Side-chain swaps in a nanobody designed against Elongin-B

The target was Elongin-B: MDVFLMIRRHKTTIFTDAKESTTVYELKRIVEGILKRPPEDQRLYKDDQLLDDGKTLGDSGFTNQTARPQAPATVGLAFRISDDAFEQLQVDPFSNPPELPDVMKPQDSGSTANEQSVQ

The starting nanobody, numbered sequentially and not by an antibody scheme, was: QVQLVESGGGLVQAGGSLRLSCTASGYISTILLMAWYRQAPGKERELVAAIFMFGSTAYADSVKGRFTISRDNTKNTVSLQMDSLKPEDTAVYYCNALILLPGSLESDDFWGQGTQVTVSS

Computed backbone of the complex, before any changes:
Amino acid sequence: MDVFLMIRRHKTTIFTDAKESTTVYELKRIVEGILKRPPEDQRLYKDDQLLDDGKTLGDSGFTNQTARPQAPATVGLAFRISDDAFEQLQVDPFSNPPELPDVMKPQDSGSTANEQSVQ
Amino acid sequence: QVQLVESGGGLVQAGGSLRLSCTASGYISTILLMAWYRQAPGKERELVAAIFMFGSTAYADSVKGRFTISRDNTKNTVSLQMDSLKPEDTAVYYCNALILLPGSLESDDFWGQGTQVTVSS
Repeated sequence: MDVFLMIRRHKTTIFTDAKESTTVYELKRIVEGILKRPPEDQRLYKDDQLLDDGKTLGDSGFTNQTARPQAPATVGLAFRISDDAFEQLQVDPFSNPPELPDVMKPQDSGSTANEQSVQ
Repeated sequence: QVQLVESGGGLVQAGGSLRLSCTASGYISTILLMAWYRQAPGKERELVAAIFMFGSTAYADSVKGRFTISRDNTKNTVSLQMDSLKPEDTAVYYCNALILLPGSLESDDFWGQGTQVTVSS
């Protein structure tokens, strides 16, 4: 089953598709290809919970029902900063939030004073 | 700096077709997501179609089966094939990309200036 993810760290957001059967370690290899940091320098999180390399995304709570293209699930990312320390998990608010597919979105005409996504 | 340039808009009769194209250029490490949005007068901007890094797509219900998004990663180009056009498809169409910037590893949204599509009955 397909899952759709936002992997987020500070101002970095990686949108990616994967499988429920994809392991957390395999997801770290995708991050490595894009951000050039090896899996041993990465921690991935669901909310505040550190994810286990050997578990699948499905076993880690990412399902086809909760990680959809219109509402991708967030995976937090932190990098190692020294031999014995990782940075604190921090995901910055979007400056300009991307508009994602949303089947529930005729929020109609109240677009006055929307300070973010239109500009 | 990053620039998105759209092309392919115009006037077309209902039932006709258009193909929009958008090319991203500048300081780009990775294009994570490319999308087309549209905005009709008096309406909010809405997502039309998106294509993810590994090729999965998403479409607004109003265009499913009629529009096809595709990307060419060698040219940093996204296209929208719009078939069976209806007057309600009339809007300004905007290219959008989520781009990972070199060096800083920041990702941010970039937008084109838009291209007008007008579908006459």

All structures and outcomes below were predicted by computer, and none was measured in a laboratory.

1. The first mutant, with L33N in CDR1 and F54H in CDR2, was expected to be a weaker binder than the starting design, which remained the incumbent. L33 had no consistent target contact, whereas F54 had rested against the target's D17 and helical I30. The mutant could not be placed reliably. A more polar ring may have suited I30 poorly, or L33 may have supported the nanobody's own fold.

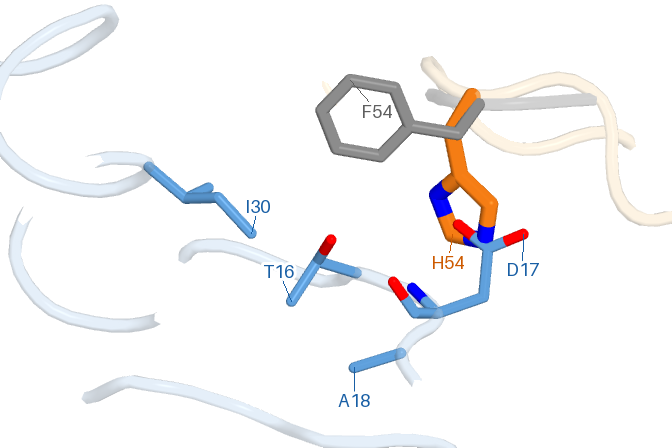
F54H laid onto the earlier pose near target T16, D17, A18 and I30, with the old side chain gray, the new one orange and target residues blue. The close-ups each come from a single predicted structure, whose polar contacts are dashed; some don't hold up in repeat predictions, and the text doesn't count them.

2. Pairing L32F with L33D, both in CDR1, gave a mutant expected to bind more weakly. L32 had leaned on I14 in a target strand, and no dependable pose emerged after the swaps. The larger ring may have fitted badly, although both mutants so far had also put a polar residue in place of the greasy L33.

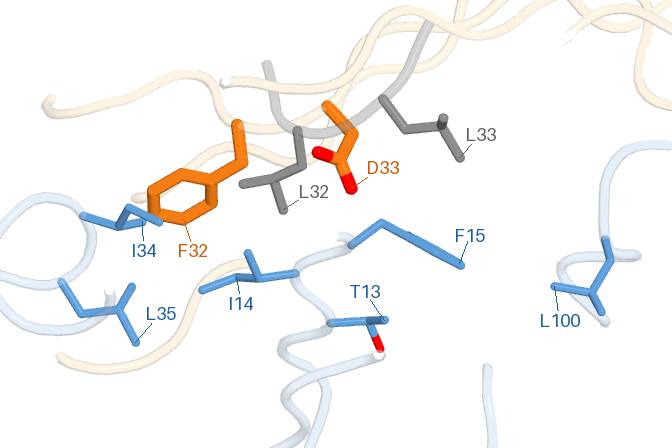
L32F and L33D with target T13, I14, F15, I34, L35 and L100.

3. With A58W in CDR2 and S107E in CDR3, predicted binding was about unchanged, and the incumbent stayed. In a shifted pose, the tryptophan reached the target's Q107, where alanine had made no lasting contact. The binder's S107 had touched target T13 and hydrogen-bonded to its backbone, but glutamate only grazed T13, I14 and F15. Gain and loss may have cancelled.

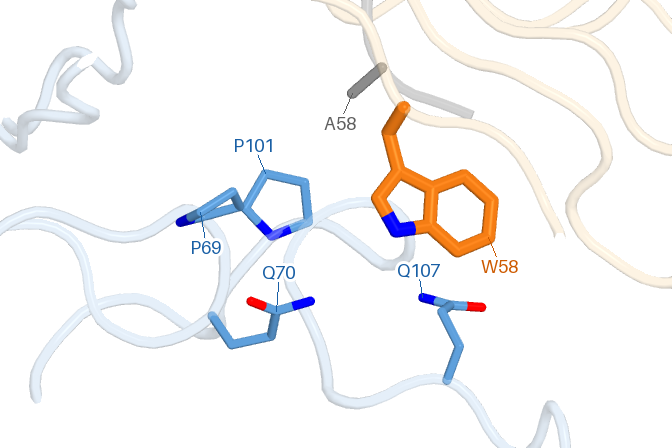
A58W with target P69, Q70, P101 and Q107.

4. S56R in CDR2 and D109F in CDR3 made a mutant expected to bind about as well as the incumbent, and neither was kept. Serine had lain against target F4 and hydrogen-bonded to D17. Arginine formed salt bridges with target D2 and D17, but left F4 and came close to the like-charged K19. F109 extended the aspartate's contact with target P98 to F15 and F94. The pose moved and the binder's F54 lost D17, which perhaps offset these additions.

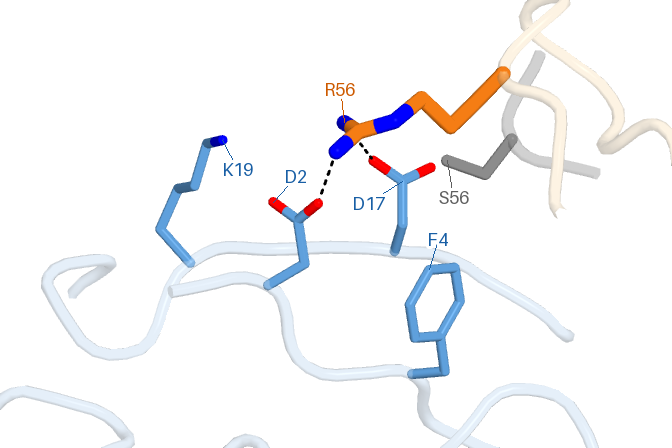
S56R with target D2, F4, D17 and K19.

5. G55V in CDR2 and L98V in CDR3 left the expected strength much as it was, and were dropped. Although the pose shifted, V55 merely brushed target D17, as glycine had, and V98 preserved leucine's contact with target F15. A smaller aliphatic side chain apparently sufficed beside that ring.

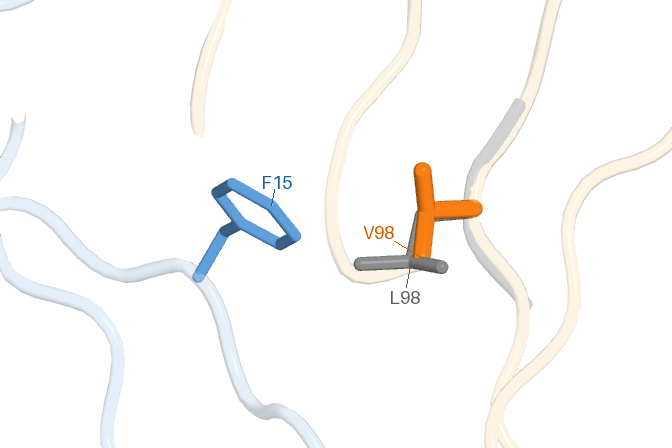
L98V with target F15, the old binder laid onto the new pose.

6. The mutant with T30S in CDR1 and D108E in CDR3 was expected to be neither stronger nor weaker, so the incumbent stood. Both threonine and serine skimmed target I34, while glutamate lost the aspartate's faint touch on target N96. These conservative swaps altered only marginal contacts.

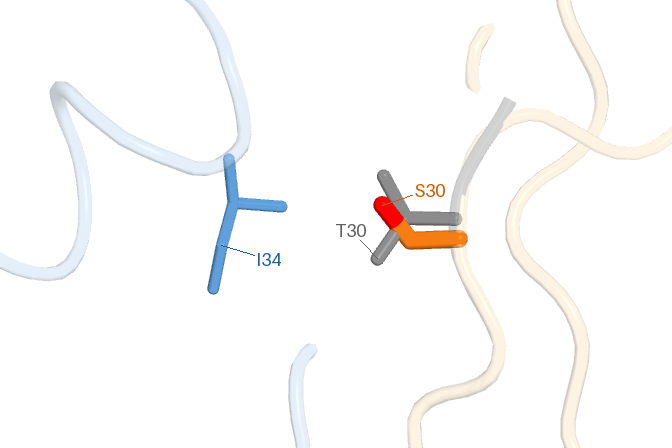
T30S with target I34.

7. S56Y in CDR2, together with D109E in CDR3, produced what was expected to be a weaker binder. S56 had sat against target F4 and D17, and D109 against target P98, but the mutant had no trustworthy pose. A rigid ring may have been harder to accommodate at 56 than serine or flexible arginine, though the glutamate could also have been responsible.

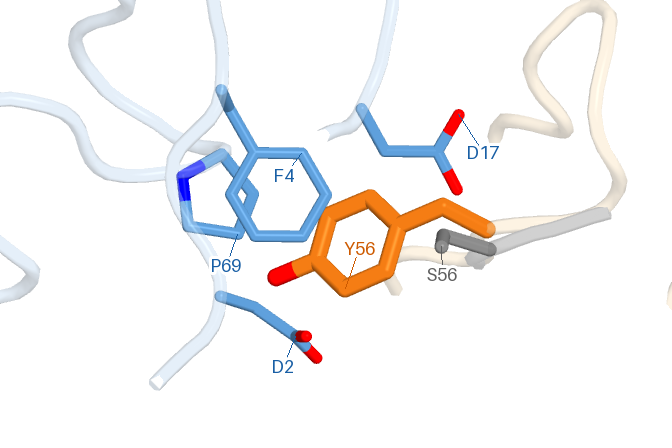
S56Y laid onto the earlier pose near target D2, F4, D17 and P69.

8. L32N in CDR1 and L105N in CDR3 yielded a mutant expected to be a stronger binder, and it became the incumbent. Where L32 had touched target I14, asparagine lay against F15 and hydrogen-bonded to its backbone. N105 kept the backbone hydrogen bond to target T12 and added close contact with T12 and L35. The binder's G55 also gained a backbone bond to target D17. A small amide suits the exposed polar backbone of a strand, which may explain part of the pair's advantage.

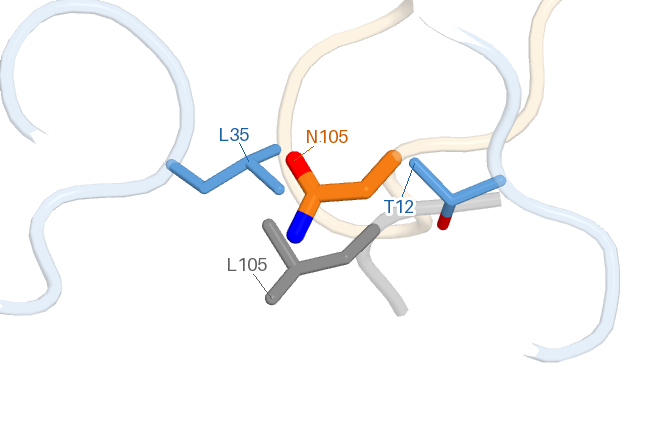
L105N with target T12 and L35.

9. When the reversion N32L in CDR1 was combined with S56G in CDR2, a weaker binder was expected, and both swaps were discarded. Leucine gave up the bond to the target's F15 backbone and only grazed I14 and F15. Glycine kept a backbone bond to target D17 but lost serine's side-chain bonds to D2 and D17 and its contact with F4. Either loss could have mattered.

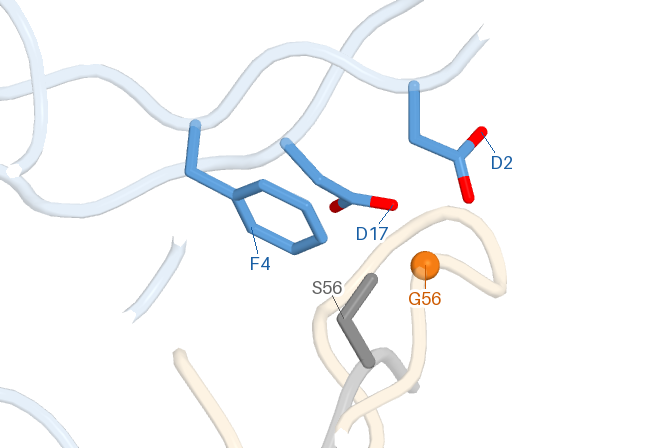
S56G with target D2, F4 and D17.

10. The mutant carrying F52W in CDR2 and N105R in CDR3 was expected to bind more strongly and took over as incumbent. Phenylalanine had touched target F4, D17, P69 and P101. In a shifted pose, tryptophan left P101 but spread onto F15 and T16. R105 lost asparagine's hold on target T12 and L35, only skimming K11 and T12, while the binder's L100 met T12 and its E106 bonded to the target's S95 backbone. The broader ring covering the strands seemed the likelier benefit, but it was not tested alone.

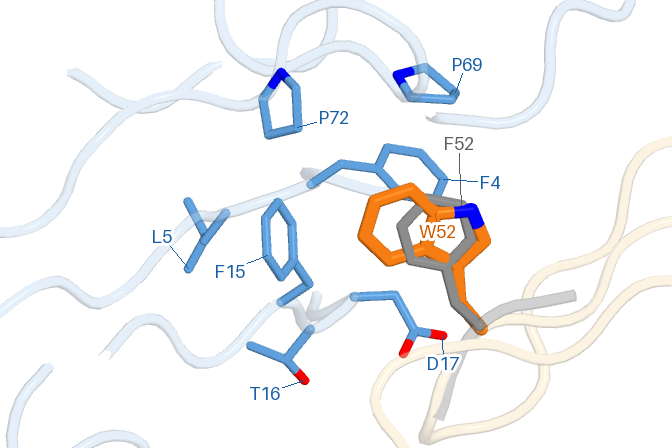
F52W with target F4, L5, F15, T16, D17, P69 and P72.

11. After L100F and D109V, both in CDR3, the expected strength was essentially level, and the incumbent was retained. The phenylalanine reached beyond target T12 to the hydrophobic I14, I34 and L35. Valine settled against target E99, L100 and P101, where aspartate had only brushed P98 and E99. However, the pose moved, pulling the binder's W52 off target F15 and its L47 and A50 off P101, so contact seemed to be mostly redistributed.

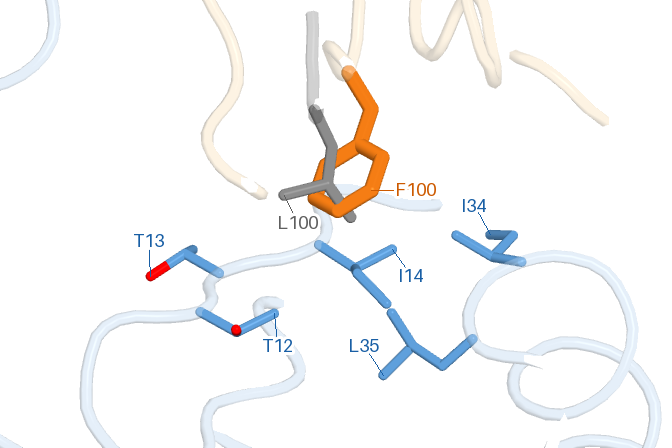
L100F with target T12, T13, I14, I34 and L35.

12. L98F and R105L, both in CDR3, gave a mutant expected to be a much weaker binder, which was set aside. L98 had touched target F15 and P98, whereas phenylalanine retained only P98. L105 was as loosely engaged with target K11 and T12 as arginine had been. The pose shifted, and the binder's G55, L100 and E106 lost their links to target D17, T12 and S95, respectively. This wider rearrangement may have caused the decline.

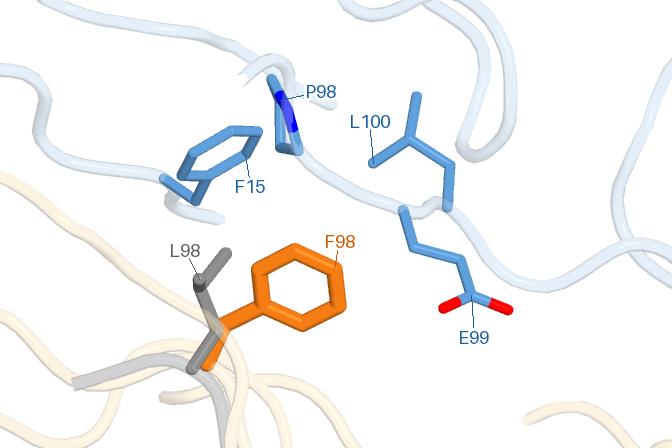
L98F with target F15, P98, E99 and L100.

13. Combining R105L with S107L in CDR3 gave a mutant expected to be a stronger binder, the new incumbent. This time L105 lay against target T12 and restored the backbone bond to it. L107 traded serine's hydrogen bond to the target's T13 backbone for nonpolar contact with that residue. In the altered pose, framework R45 formed a salt bridge with target E99, framework L47 reached D102, and W52 exchanged T16 for P101. The contrast with the previous mutant suggested that the effect of leucine at 105 depended on the accompanying swap.

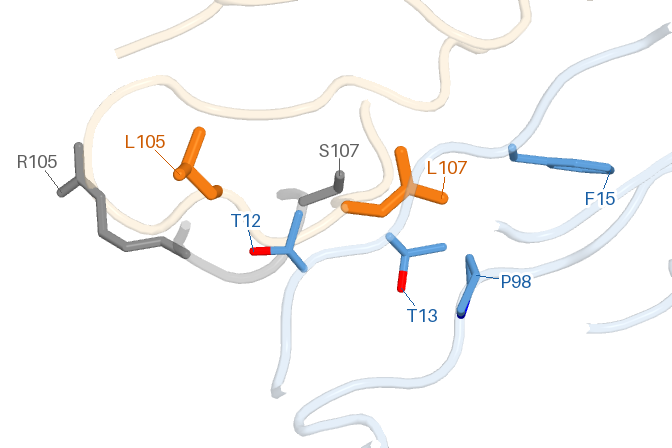
R105L and S107L with target T12, T13, F15 and P98.

14. For L98F with L101R, both in CDR3, binding was expected to be comparable to the incumbent's, and neither swap was adopted. Phenylalanine now kept both of leucine's partners, target F15 and P98, and the binder's position 101 had no stable contact before or after. Its L105 and D109 lost bonds to target T12 and E99, while R45 gained a backbone bond with target Q107. A ring at 98 was thus tolerable in this setting.

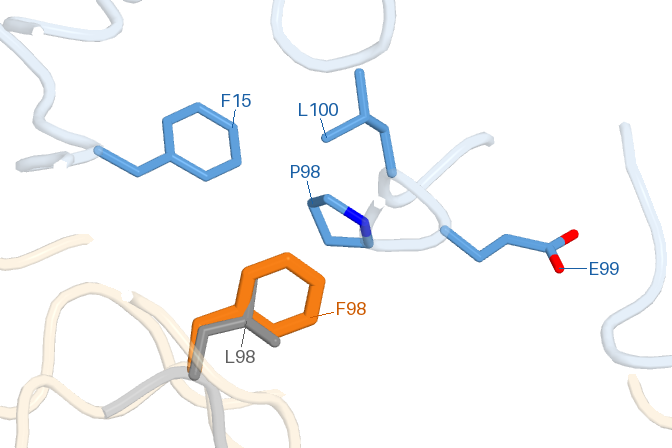
L98F with target F15, P98, E99 and L100.

15. F54W in CDR2 and L100S in CDR3 were expected to make a far weaker binder, and the incumbent stayed. F54 had bonded through its backbone to target D17 and nestled against D17 and I30. The binder's L100 had lightly touched target T12, T13, I34 and L35. No reliable pose was found for the mutant. Tryptophan may have been too large beside the helix, or serine too polar for a largely greasy patch.

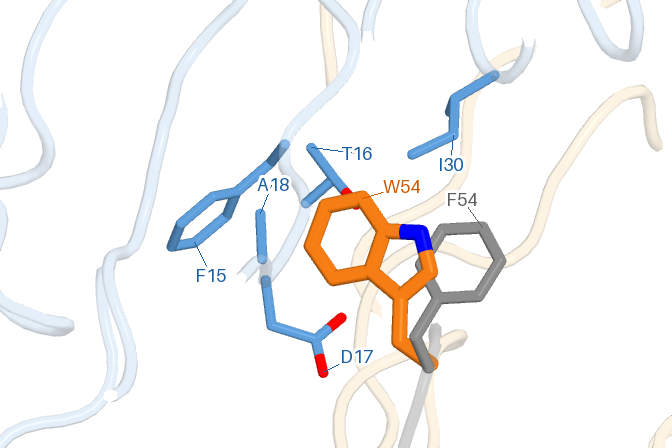
F54W laid onto the earlier pose near target F15, T16, D17, A18 and I30.

16. S56G in CDR2, paired with L98F in CDR3, was likewise expected to weaken binding greatly and was not kept. Glycine again retained only the backbone bond to target D17, losing the side-chain contacts with D2, F4 and D17. F98 still touched target F15 and P98, but the binder's W52 left P101 and its M53 left T16. Since L98F had been tolerated in mutant 14, the missing serine was the more probable cause.

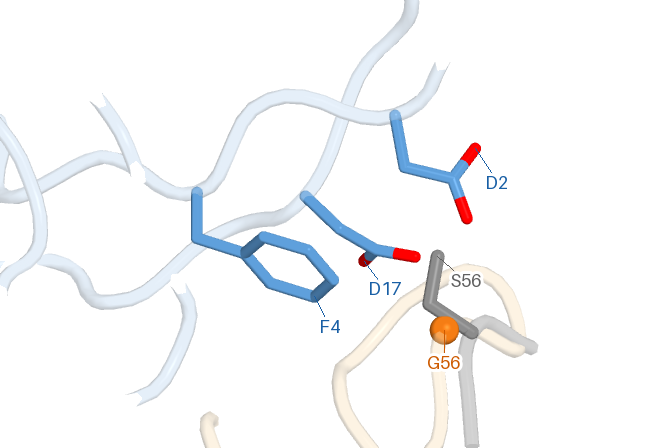
S56G with target D2, F4 and D17.

17. With T30V in CDR1 and S56G in CDR2, the mutant was expected to be a much weaker binder, leaving the incumbent in place. Valine only grazed target I34, against which threonine had rested, and glycine forfeited the same side-chain contacts as before. As the pose shifted, the binder's L33 and L47 both left target P101. Every mutant containing S56G had now declined, suggesting that the serine hydroxyl helped anchor CDR2 to the target's aspartates.

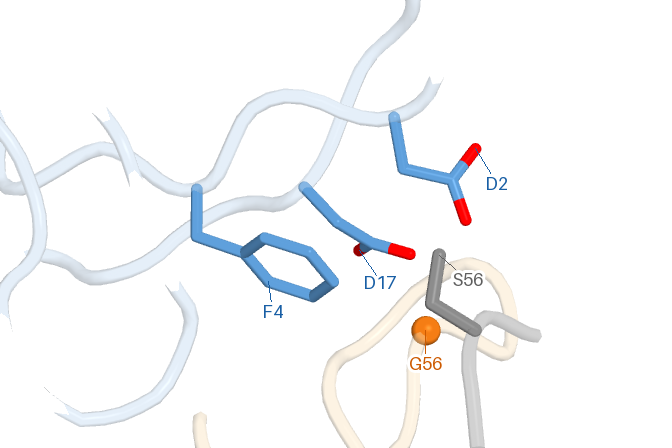
S56G with target D2, F4 and D17.

18. Y59F in CDR2 and E106I in CDR3 resulted in a mutant expected to bind far more weakly, and it was rejected. Y59 had scarcely reached target V103, whereas E106 had lain along target K11 and hydrogen-bonded to S95. The mutant lacked a convincing pose. Isoleucine can neither form that side-chain bond nor complement a lysine's charge, making it the more plausible cause.

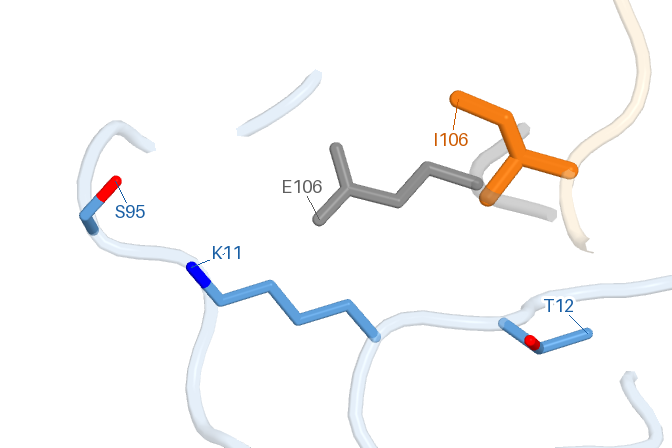
E106I with target K11, T12 and S95.

19. From N32H in CDR1 and D109Y in CDR3 came a mutant expected to be a weaker binder, so the incumbent held. Histidine kept asparagine's bond to the target's F15 backbone and added contact with I14. Tyrosine kept the bond to the target's E99 backbone, removed the like-charge pairing with E99 and lay against P98 and E99. These local contacts did not explain the decline. The pose moved, however, and the binder's L105 lost target T12 while its L47 lost D102, possibly because of the added bulk.

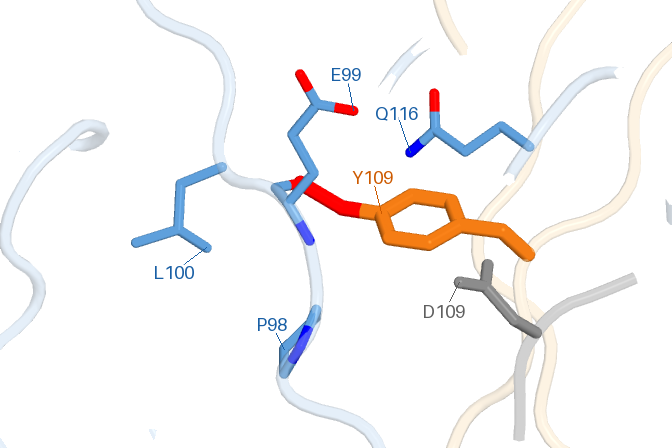
D109Y with target P98, E99, L100 and Q116.

The best design overall was mutant 13, which was expected to be a much stronger binder than the starting nanobody and had a confidently predicted interface. It differed by L32N, F52W and S107L, position 105 having returned to leucine.

Its sequence was: QVQLVESGGGLVQAGGSLRLSCTASGYISTINLMAWYRQAPGKERELVAAIWMFGSTAYADSVKGRFTISRDNTKNTVSLQMDSLKPEDTAVYYCNALILLPGSLELDDFWGQGTQVTVSS

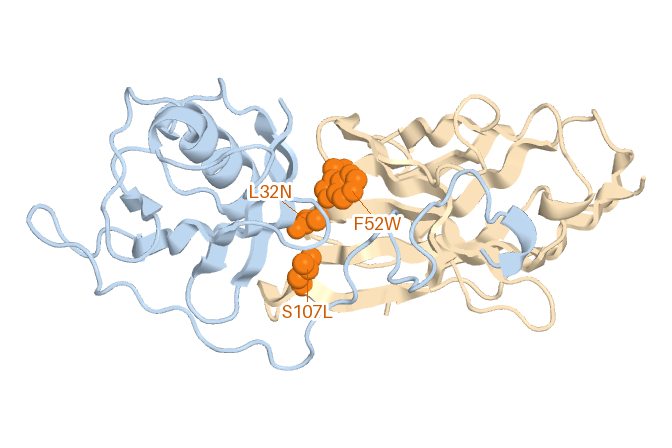
The final complex, with the target pale blue, the binder pale orange and side chains that differ from the start as orange spheres.

The predictions favored a binder that followed the target's strand from T12 to D17 with both hydrogen bonds and nonpolar contact. In CDR1, they preferred a small amide at 32, bonded to the target's F15 backbone. CDR2 carried a broad tryptophan at 52 over target F4, F15 and P69, methionine at 53 and phenylalanine at 54 against target I34 and I30, and serine at 56 bonded to target D2 and D17. The backbone from 53 to 56 also bonded to D17. In CDR3, the favored arrangement placed leucines at 98, 105 and 107 against target F15, T12 and T13, respectively, with glutamate at 106 beside K11 and S95. The binder's L33 and L47 covered target P101, and its framework E44 and R45 paired with target K105 and E99.

The predictions argued most consistently against glycine at 56. With less certainty, since swaps always came in pairs, they also disfavored polar residues at 33, rings at 32, tyrosine at 56, replacing F54, serine at 100 and isoleucine at 106. Extra contacts from bulkier side chains often brought no predicted gain when the pose shifted and existing contacts were lost.